The starting design is a 119-residue nanobody set against a YlxR domain-containing protein from the Terrabacteria group. Every structure and every change in binding described here is computed, not measured.

Target sequence: MQTKKKISLRKCVVSNQMYPKKELIRVVKTTNDEVLIDSTGKLNGRGAYLRPTLAIWEQAKKNRALERALHMKLSDEFYEELKKEIVEGWD

Starting binder: EVQLVESGGGLVQAGGSLRLSCAASGFTVGFSAMGWYRQAPGKQRVVVASIYSSTDTRYPDSVKGRFTISRDNAKNTVYLQMNSLKPEDTAVYYCAKYSAGPGGEYPHWGQGTQVTVSS

In silico complex, binder last:
């Protein structure tokens, strides 16, 4: 038996456009000020969503949109890890 | 590519301890949720420890107080400290990393390491 599901939308912090949550990658700043790529949806903290494309990744790094959304600086190592997740899981 | 290699399993007497290691490559453990699962013969693979952040670890009641998950970001390695081992802890133990894609959450598994607890 199948049920119709309502599509949850979230804003991409880079483009400011709304997309289905499943089309976006979530980055979380935890309550202990750690940053994680939230693949589970179970992480507690301040979340930001972005479209998982290299163009969006490049813009996020250039204009610091993720850092503003999370209220924290992000290391080059984190940006590279985010890029890997996009290429491996969404490309 | 994500690779997970478990080690540290073996034969131990009941009441003993083991420390399992999970060497990770292809990603940074400190930026991901990680877990340990186990599978006993004829049973389903079940979670025994999860680490969501340095301050957010979770355990089922069957192992709470006896098992501790941790990680060493400098070594890109996740650990499972298992204390007060019981024969029912006998299983193959697997390290897991969770990734997300268009189809939802999917895990990456290691090859597993055997833990055998004798009475």
């Amino acid at each position: 038996m199948q049920t119709k599901k309502k599509i949850s939308l979230r804003k991409c912090v880079v483009s400011n456009q709304m997309y289905p949550k499943k089309e976006l990658i979530r980055v979380v700043k935890t309550t202990n000020d750690e940053v994680l790529i939230d693949s589970t949806g179970k992480l507690n903290g301040r979340g930001a969503y972005l479209r998982p494309t290299l163009a969006i990744w490049e813009q996020a790094k250039k204009n610091r949109a993720l850092e503003r959304a999370l209220h924290m600086k992000l290391s080059d190592e984190f940006y590279e890890e985010l890029k890997k997740e996009i290429v491996e899981g969404w490309d | 590519e994500v690779q997970l290699v478990e080690s540290g399993g073996g034969l131990v007497q009941a009441g003993g301890s083991l420390r399992l290691s999970c060497a990770a490559s292809g990603f940074t453990v400190g930026f991901s949720a990680m877990g340990w699962y186990r599978q006993a013969p004829g049973k389903q693979r079940v979670v025994v420890a999860s680490i969501y952040s340095s301050t957010d670890t979770r355990y089922p009641d069957s192992v709470k107080g006896r098992f501790t998950i941790s990680r060493d970001n400098a070594k890109n390695t996740v650990y499972l400290q298992m204390n007060s081992l019981k024969p029912e802890d006998t299983a193959v133990y697997y390290c897991a990393k969770y990734s997300a894609g268009p189809g939802g959450e999917y895990p990456h598994w290691g090859q597993g390491t055997q833990v055998t607890v004798s009475s």

Residues are numbered sequentially along each chain, without an antibody numbering scheme.

All three binding loops meet the target. In CDR1, Phe31 rests against target Val35, Glu77, Phe78 and Glu81, and pairs its backbone with that of target Ile37. In CDR2, Tyr52 covers target loop residues Thr40, Lys42 and Leu43, while Ser54 hydrogen bonds to target Glu34. CDR3 spans target Ser39 and Thr40 and the helix end at Gly89 and Trp90. Binder Arg71 and Lys97 form salt bridges with target Glu34 and Glu85, respectively.

Each candidate edits the working design, the best binder so far, and is compared with it.

## Candidate 1

What's the likely effect of tryptophan in place of His108?

Result: Likely a loss in binding, so His108 stays. This CDR3 histidine only grazes target Glu88. The variant cannot be placed reliably on the target, so contacts offer no explanation.

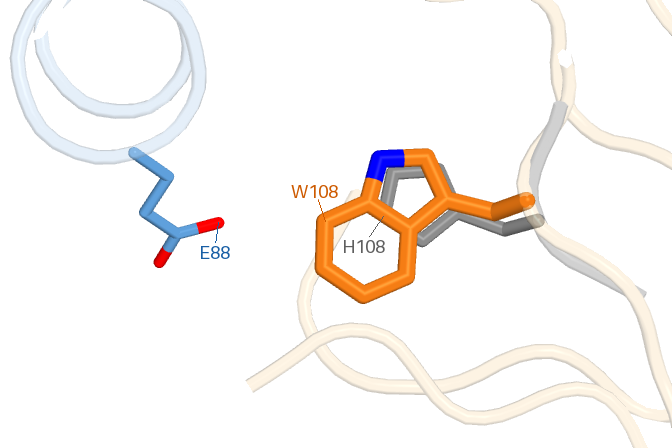
Tryptophan (orange) in place of His108 (gray), with target Glu88 (blue). The close-ups each come from a single predicted structure, whose polar contacts are dashed; the text goes by what most predictions agree on, which may be fewer bonds.

## Candidate 2

With arginine in place of Ala100, does the binder become less sticky toward the target?

Result: No, it is predicted to become much stickier, and the edit joins the working design. Like alanine, this CDR3 arginine lies against target Ser39 and Trp90 and bonds to Trp90 through its backbone. It adds a hydrogen bond to the Ser39 backbone, while binder Thr55 loses touch with target Asn32. A long hydrogen bond donor probably helps by reaching backbone oxygens that alanine cannot.

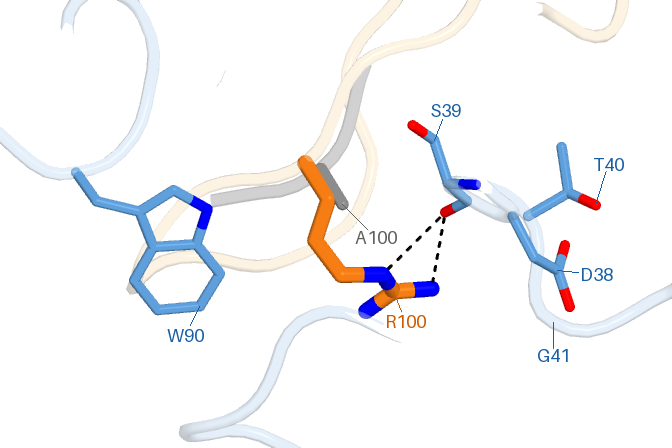
Arginine in place of Ala100, with target Asp38, Ser39, Thr40 and Trp90.

## Candidate 3

Where does the variant with histidine in place of Ser53 land relative to the working design?

Result: Far below it in the prediction. The CDR2 serine sits lightly beside target Thr30, Glu34 and Leu36. Histidine presses on Thr30 and hydrogen bonds to target Asn32. These added contacts do not explain the loss, though the ring may be too bulky so close to the target's strands.

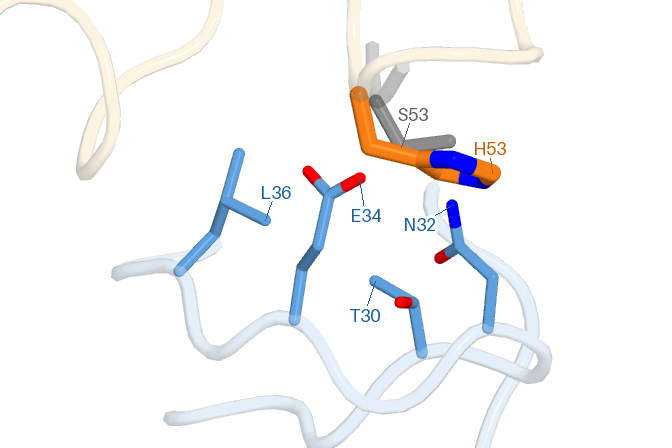
Histidine in place of Ser53, with target Thr30, Asn32, Glu34 and Leu36.

## Candidate 4

Which way does affinity move with histidine in place of Arg100 and alanine in place of Gly101?

Result: Predicted affinity moves sharply downward. His100 stays against target Ser39 and Trp90 but lacks arginine's bond to the Ser39 backbone. Ala101 leans on target Gly89, which glycine only brushes. Either CDR3 edit could be responsible, and neither is kept.

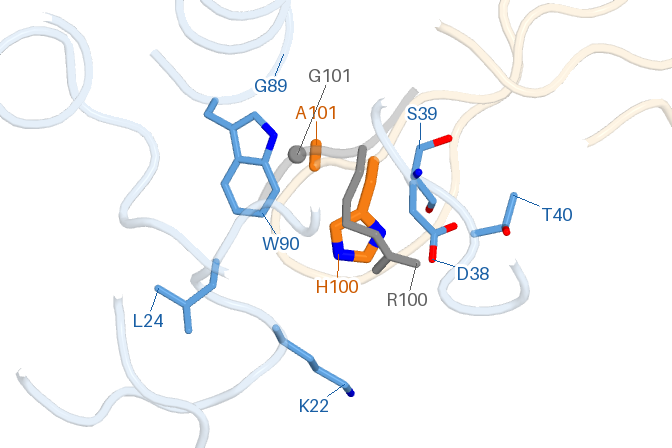
Histidine in place of Arg100 and alanine in place of Gly101, with target Ser39, Gly89 and Trp90.

## Candidate 5

What's the likely effect of valine in place of Gly101?

Result: Likely a large loss in binding. Valine settles against target Gly89, and binder Arg100 trades its bond to the target Ser39 backbone for contact with target Lys22. CDR3 may need glycine's small size or flexibility to fit around the helix end.

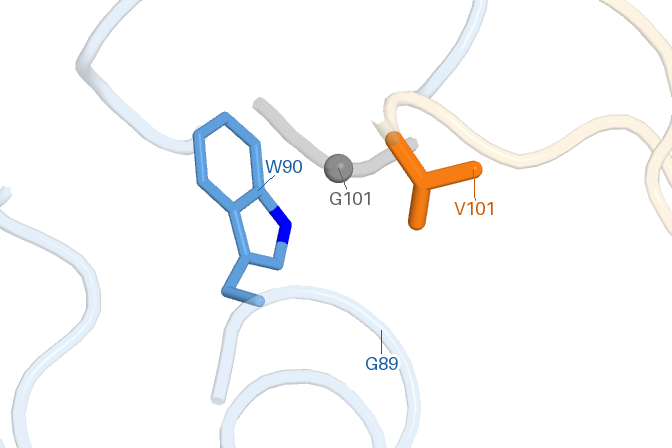
Valine in place of Gly101, with target Gly89 and Trp90.

## Candidate 6

Does arginine in place of Tyr98 make the binder less sticky?

Result: Yes, it is expected to be less sticky. This CDR3 position keeps its backbone bond to target Ser39 but no longer covers target Thr40. Binder Thr28, Tyr52 and Glu105 also lose interactions with target Glu81, Lys42 and Thr40, respectively. The flat ring seems to seat the binder on this loop better than a flexible, charged chain.

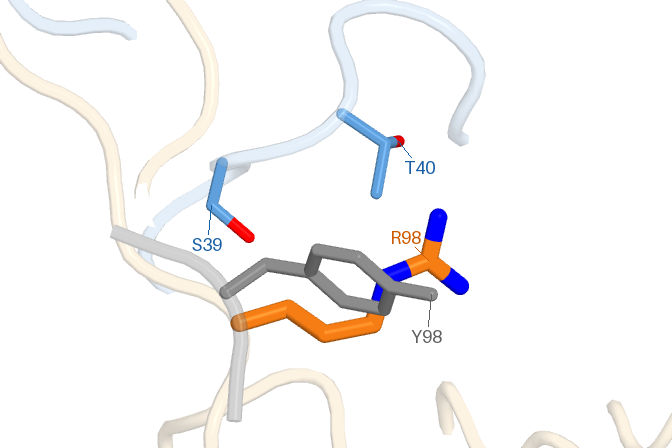
Arginine in place of Tyr98, with target Ser39 and Thr40.

## Candidate 7

Where does the binder land with threonine in place of Ser32 and arginine in place of Pro102?

Result: Above the working design, as modelled, and both edits carry forward. Thr32 in CDR1 remains a glancing contact. Arg102 in CDR3 rests on target Trp90 as proline does, and adds hydrogen bonds to the target backbone at Gly89 and Trp90. Binder Tyr106 also bonds to the Gly89 backbone, and binder Arg100 switches from the backbone of target Ser39 to that of Lys22 and Leu24. Binder Thr28 and Ser99 lose bonds to target Glu81 and Glu85.

Arginine may suit the exposed carbonyls at a helix end, but the gain belongs to the pair of edits.

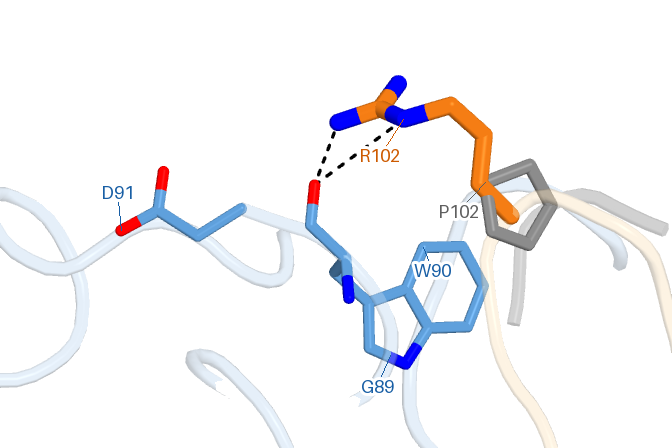
Arginine in place of Pro102, with target Gly89, Trp90 and Asp91.

## Candidate 8

In which direction does affinity move with glutamine in place of Ala33?

Result: Computed affinity moves upward, and Gln33 enters the working design. The CDR1 alanine scarcely reaches target Leu36 and Leu43. Glutamine fits against target Thr40 and Leu43 and hydrogen bonds to the target backbone at Ile37 and Ser39. It appears to fill unused space while giving those backbone groups a polar partner.

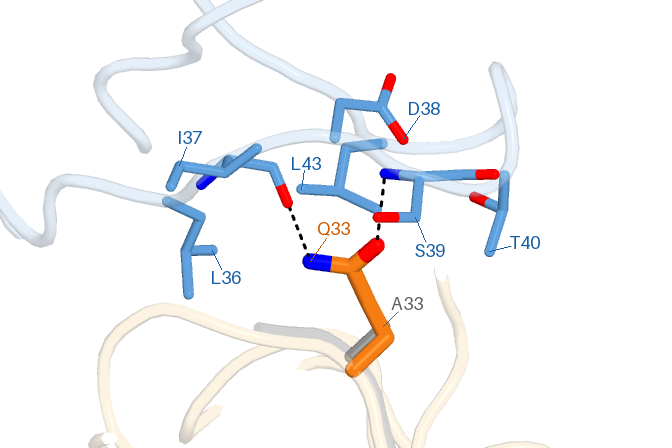
Glutamine in place of Ala33, with target Ile37, Ser39, Thr40 and Leu43.

## Candidate 9

What's the likely effect of phenylalanine in place of Gly30 and histidine in place of Ser53?

Result: Likely a loss in binding. The original residues only skim the target's strands, whereas Phe30 in CDR1 lies on target Glu34 and His53 on target Thr30 and Leu36. Binder Arg100 loses its bond to the target Leu24 backbone. Candidate 3 makes histidine a suspect, and phenylalanine's own effect is unknown.

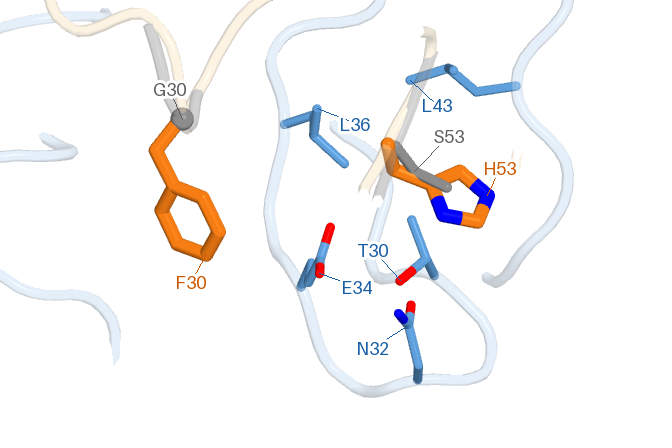
Phenylalanine in place of Gly30 and histidine in place of Ser53, with target Thr30, Glu34 and Leu36.

## Candidate 10

With lysine in place of both Phe27 and Arg100, is the binder less sticky?

Result: Yes, it is predicted to be less sticky. Phe27 in CDR1 just brushes target Glu81 and Lys84, while Lys27 contacts them more closely and forms salt bridges with target Glu85 and Glu88. Lys100 keeps most of arginine's contacts but touches target Lys22 without bonding to its backbone. The salt bridges apparently fail to repay the loss of the ring, of arginine's broader bonding group, or of both.

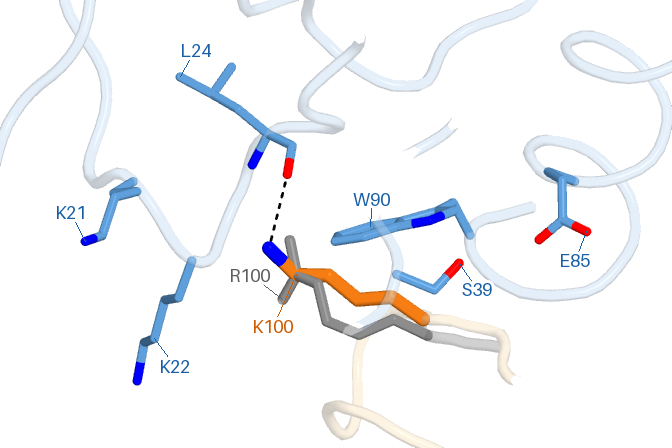
Lysine in place of Arg100, with target Lys22, Leu24, Ser39 and Trp90.

## Candidate 11

Where does the variant with histidine in place of Gln33 and asparagine in place of Arg100 land?

Result: Far below the working design in predicted binding. His33 loses glutamine's hydrogen bonds and hardly reaches target Ser39. Asn100 gains bonds to target Glu85 and Trp90 but gives up those to Lys22 and Leu24. Binder Tyr52 and Arg58 let go of target Lys42, and binder Tyr98 loses its bond to Ser39. A looser hold on the target's loops probably outweighs the new contacts, though the edits cannot be judged separately.

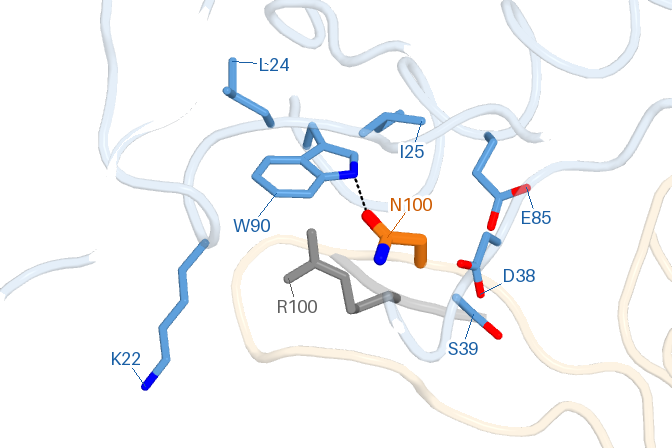
Asparagine in place of Arg100, with target Lys22, Leu24, Glu85 and Trp90.

## Candidate 12

Which way does affinity move with asparagine in place of Thr32 and proline in place of Arg102?

Result: Modelled affinity stays about where it is, and the working design is unchanged. Proline keeps contact with target Trp90 but loses the bonds to the helix end. Binder Asn32 and Thr28 gain bonds to target Glu81, and binder Gln33 shifts from target Ile37 and Leu43 toward Asp38. Gains and losses may cancel, or Arg102 may matter less than its contacts suggest.

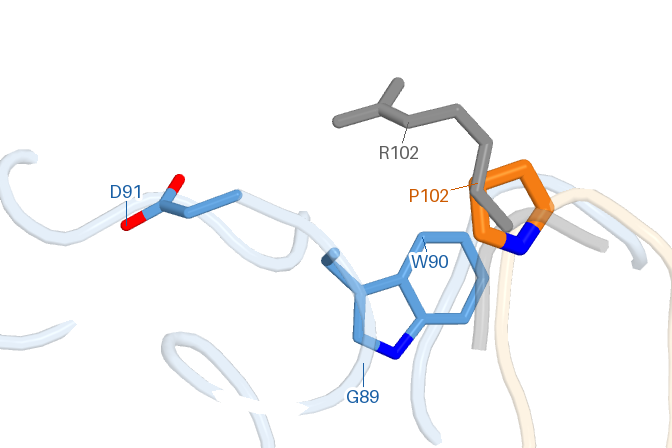
Proline in place of Arg102, with target Gly89, Trp90 and Asp91.

## Candidate 13

What's the likely effect of asparagine in place of Phe27?

Result: Likely a large loss in binding. Asparagine sits more closely on target Glu81, but binder Arg71 loses its salt bridge to target Glu34 and binder Arg100 its bond to target Leu24. Binder Gln33 shifts its bonding from target Ile37 to Thr40. Such distant changes suggest that the ring supports the shape of CDR1, and with it the binder's seating.

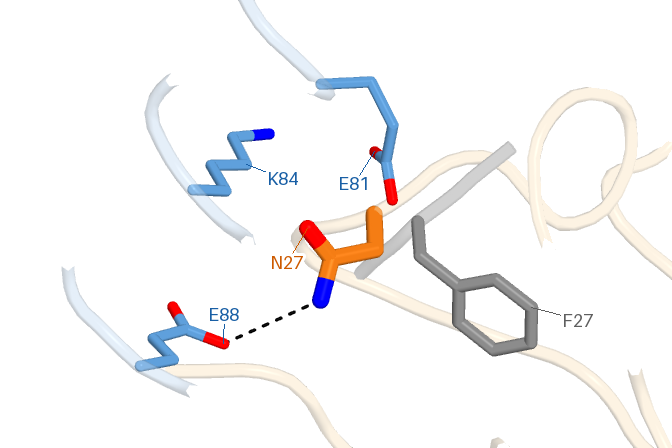
Asparagine in place of Phe27, with target Glu81, Lys84 and Glu88.

## Candidate 14

Does valine in place of Ser53 leave the binder less sticky?

Result: Yes, much less sticky, according to the prediction. No dependable bound arrangement emerges, so the cause is uncertain. As with histidine, a side chain larger than serine may fit poorly beside target Thr30, Glu34 and Leu36.

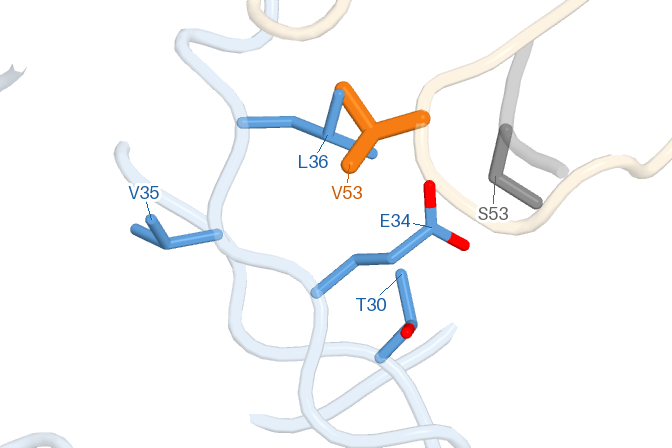
Valine in place of Ser53, overlaid on the earlier design's pose, with target Thr30, Glu34, Val35 and Leu36.

## Candidate 15

Where does alanine in place of Ser54 put the binder relative to the working design?

Result: About on par, as computed, and serine stays. Alanine loses the side-chain hydrogen bond to target Glu34 but keeps the one from its backbone, and binder Tyr106 gains contact with target Glu88. The hydroxyl seems dispensable, perhaps because water can replace it.

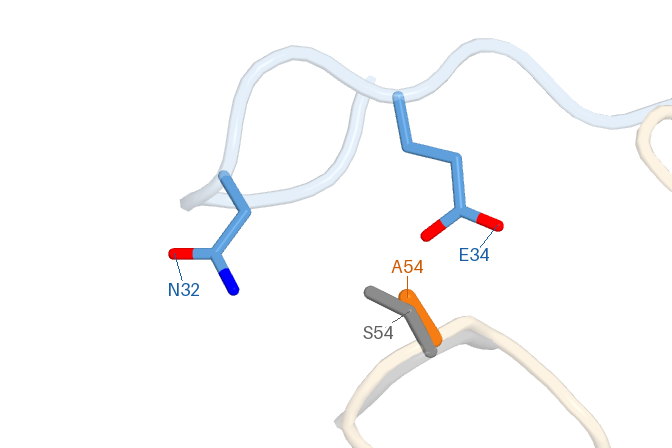
Alanine in place of Ser54, with target Asn32 and Glu34.

## Candidate 16

In which direction does affinity move with arginine in place of Ser53 and tryptophan in place of Arg100?

Result: Expected affinity moves steeply downward. Arg53 leans on target Thr30. Trp100 stays against target Ser39 and Trp90 but makes no bonds to the target backbone at Lys22 and Leu24, and binder Tyr98 loses its bond to Ser39. Both bulk at position 53 and the loss of Arg100 are plausible causes.

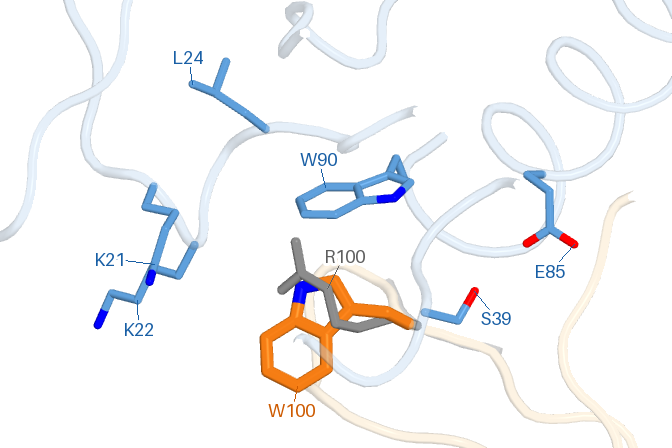
Tryptophan in place of Arg100, with target Lys22, Leu24, Ser39 and Trp90.

## Candidate 17

What's the likely effect of histidine in place of Phe27?

Result: Likely no real change, and Phe27 stays. Histidine grazes target Glu81 and Lys84 just as phenylalanine does, and binder Thr32 settles against Glu81. Set beside the asparagine and lysine candidates, this suggests that a flat ring matters more here than direct contact.

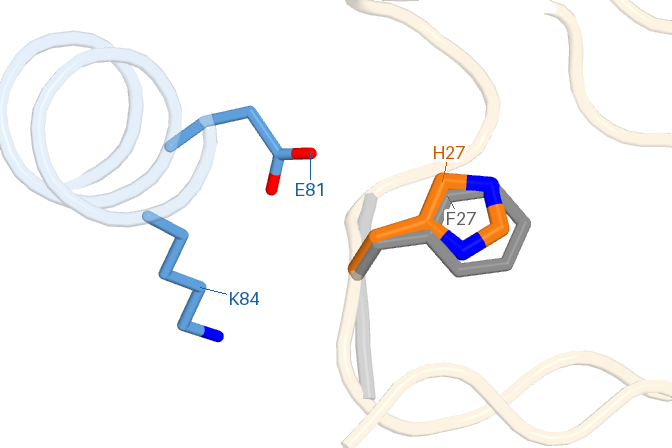
Histidine in place of Phe27, with target Glu81 and Lys84.

## What the predictions favor

The best design is candidate 8, predicted to bind far better than the start. It carries threonine in place of Ser32, glutamine in place of Ala33, and arginine in place of both Ala100 and Pro102.

Final binder: EVQLVESGGGLVQAGGSLRLSCAASGFTVGFTQMGWYRQAPGKQRVVVASIYSSTDTRYPDSVKGRFTISRDNAKNTVYLQMNSLKPEDTAVYYCAKYSRGRGGEYPHWGQGTQVTVSS

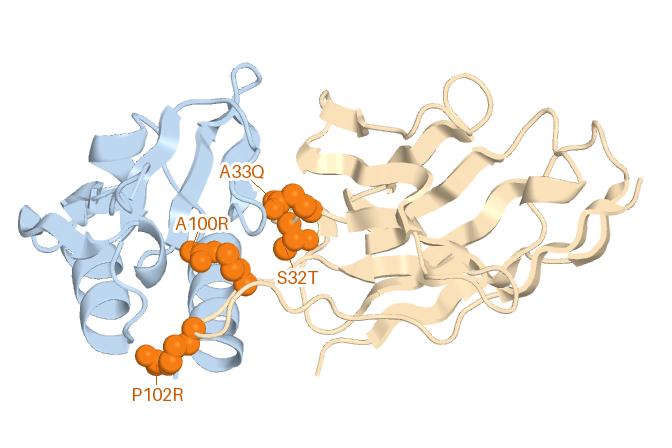
The final complex, with the target pale blue, the binder pale orange and the side chains that differ from the start as orange spheres.

The predictions favor long polar side chains that hydrogen bond to the target's backbone. The clearest cases are binder Arg100, reaching target Lys22 and Leu24, and binder Gln33, reaching target Ile37 and Ser39. Binder Arg102 does the same at the helix end, although its benefit is seen only together with Thr32.

Around these, the predictions favor an aromatic residue at binder position 98 against target Thr40, a ring at 27, a small serine at 53 and glycine at 101, while position 54 tolerates alanine. Binder Phe31 and Tyr52 and the salt bridges from Arg71 and Lys97 also carry the modelled interface, though no candidate edits them.

The changes to avoid are added bulk at binder positions 53 and 101, removal of the ring at 27 or 98, and replacement of Arg100, which fares worse in every pairing tried. Extra contacts alone, even salt bridges to the target's acidic helix, do not ensure stronger predicted binding.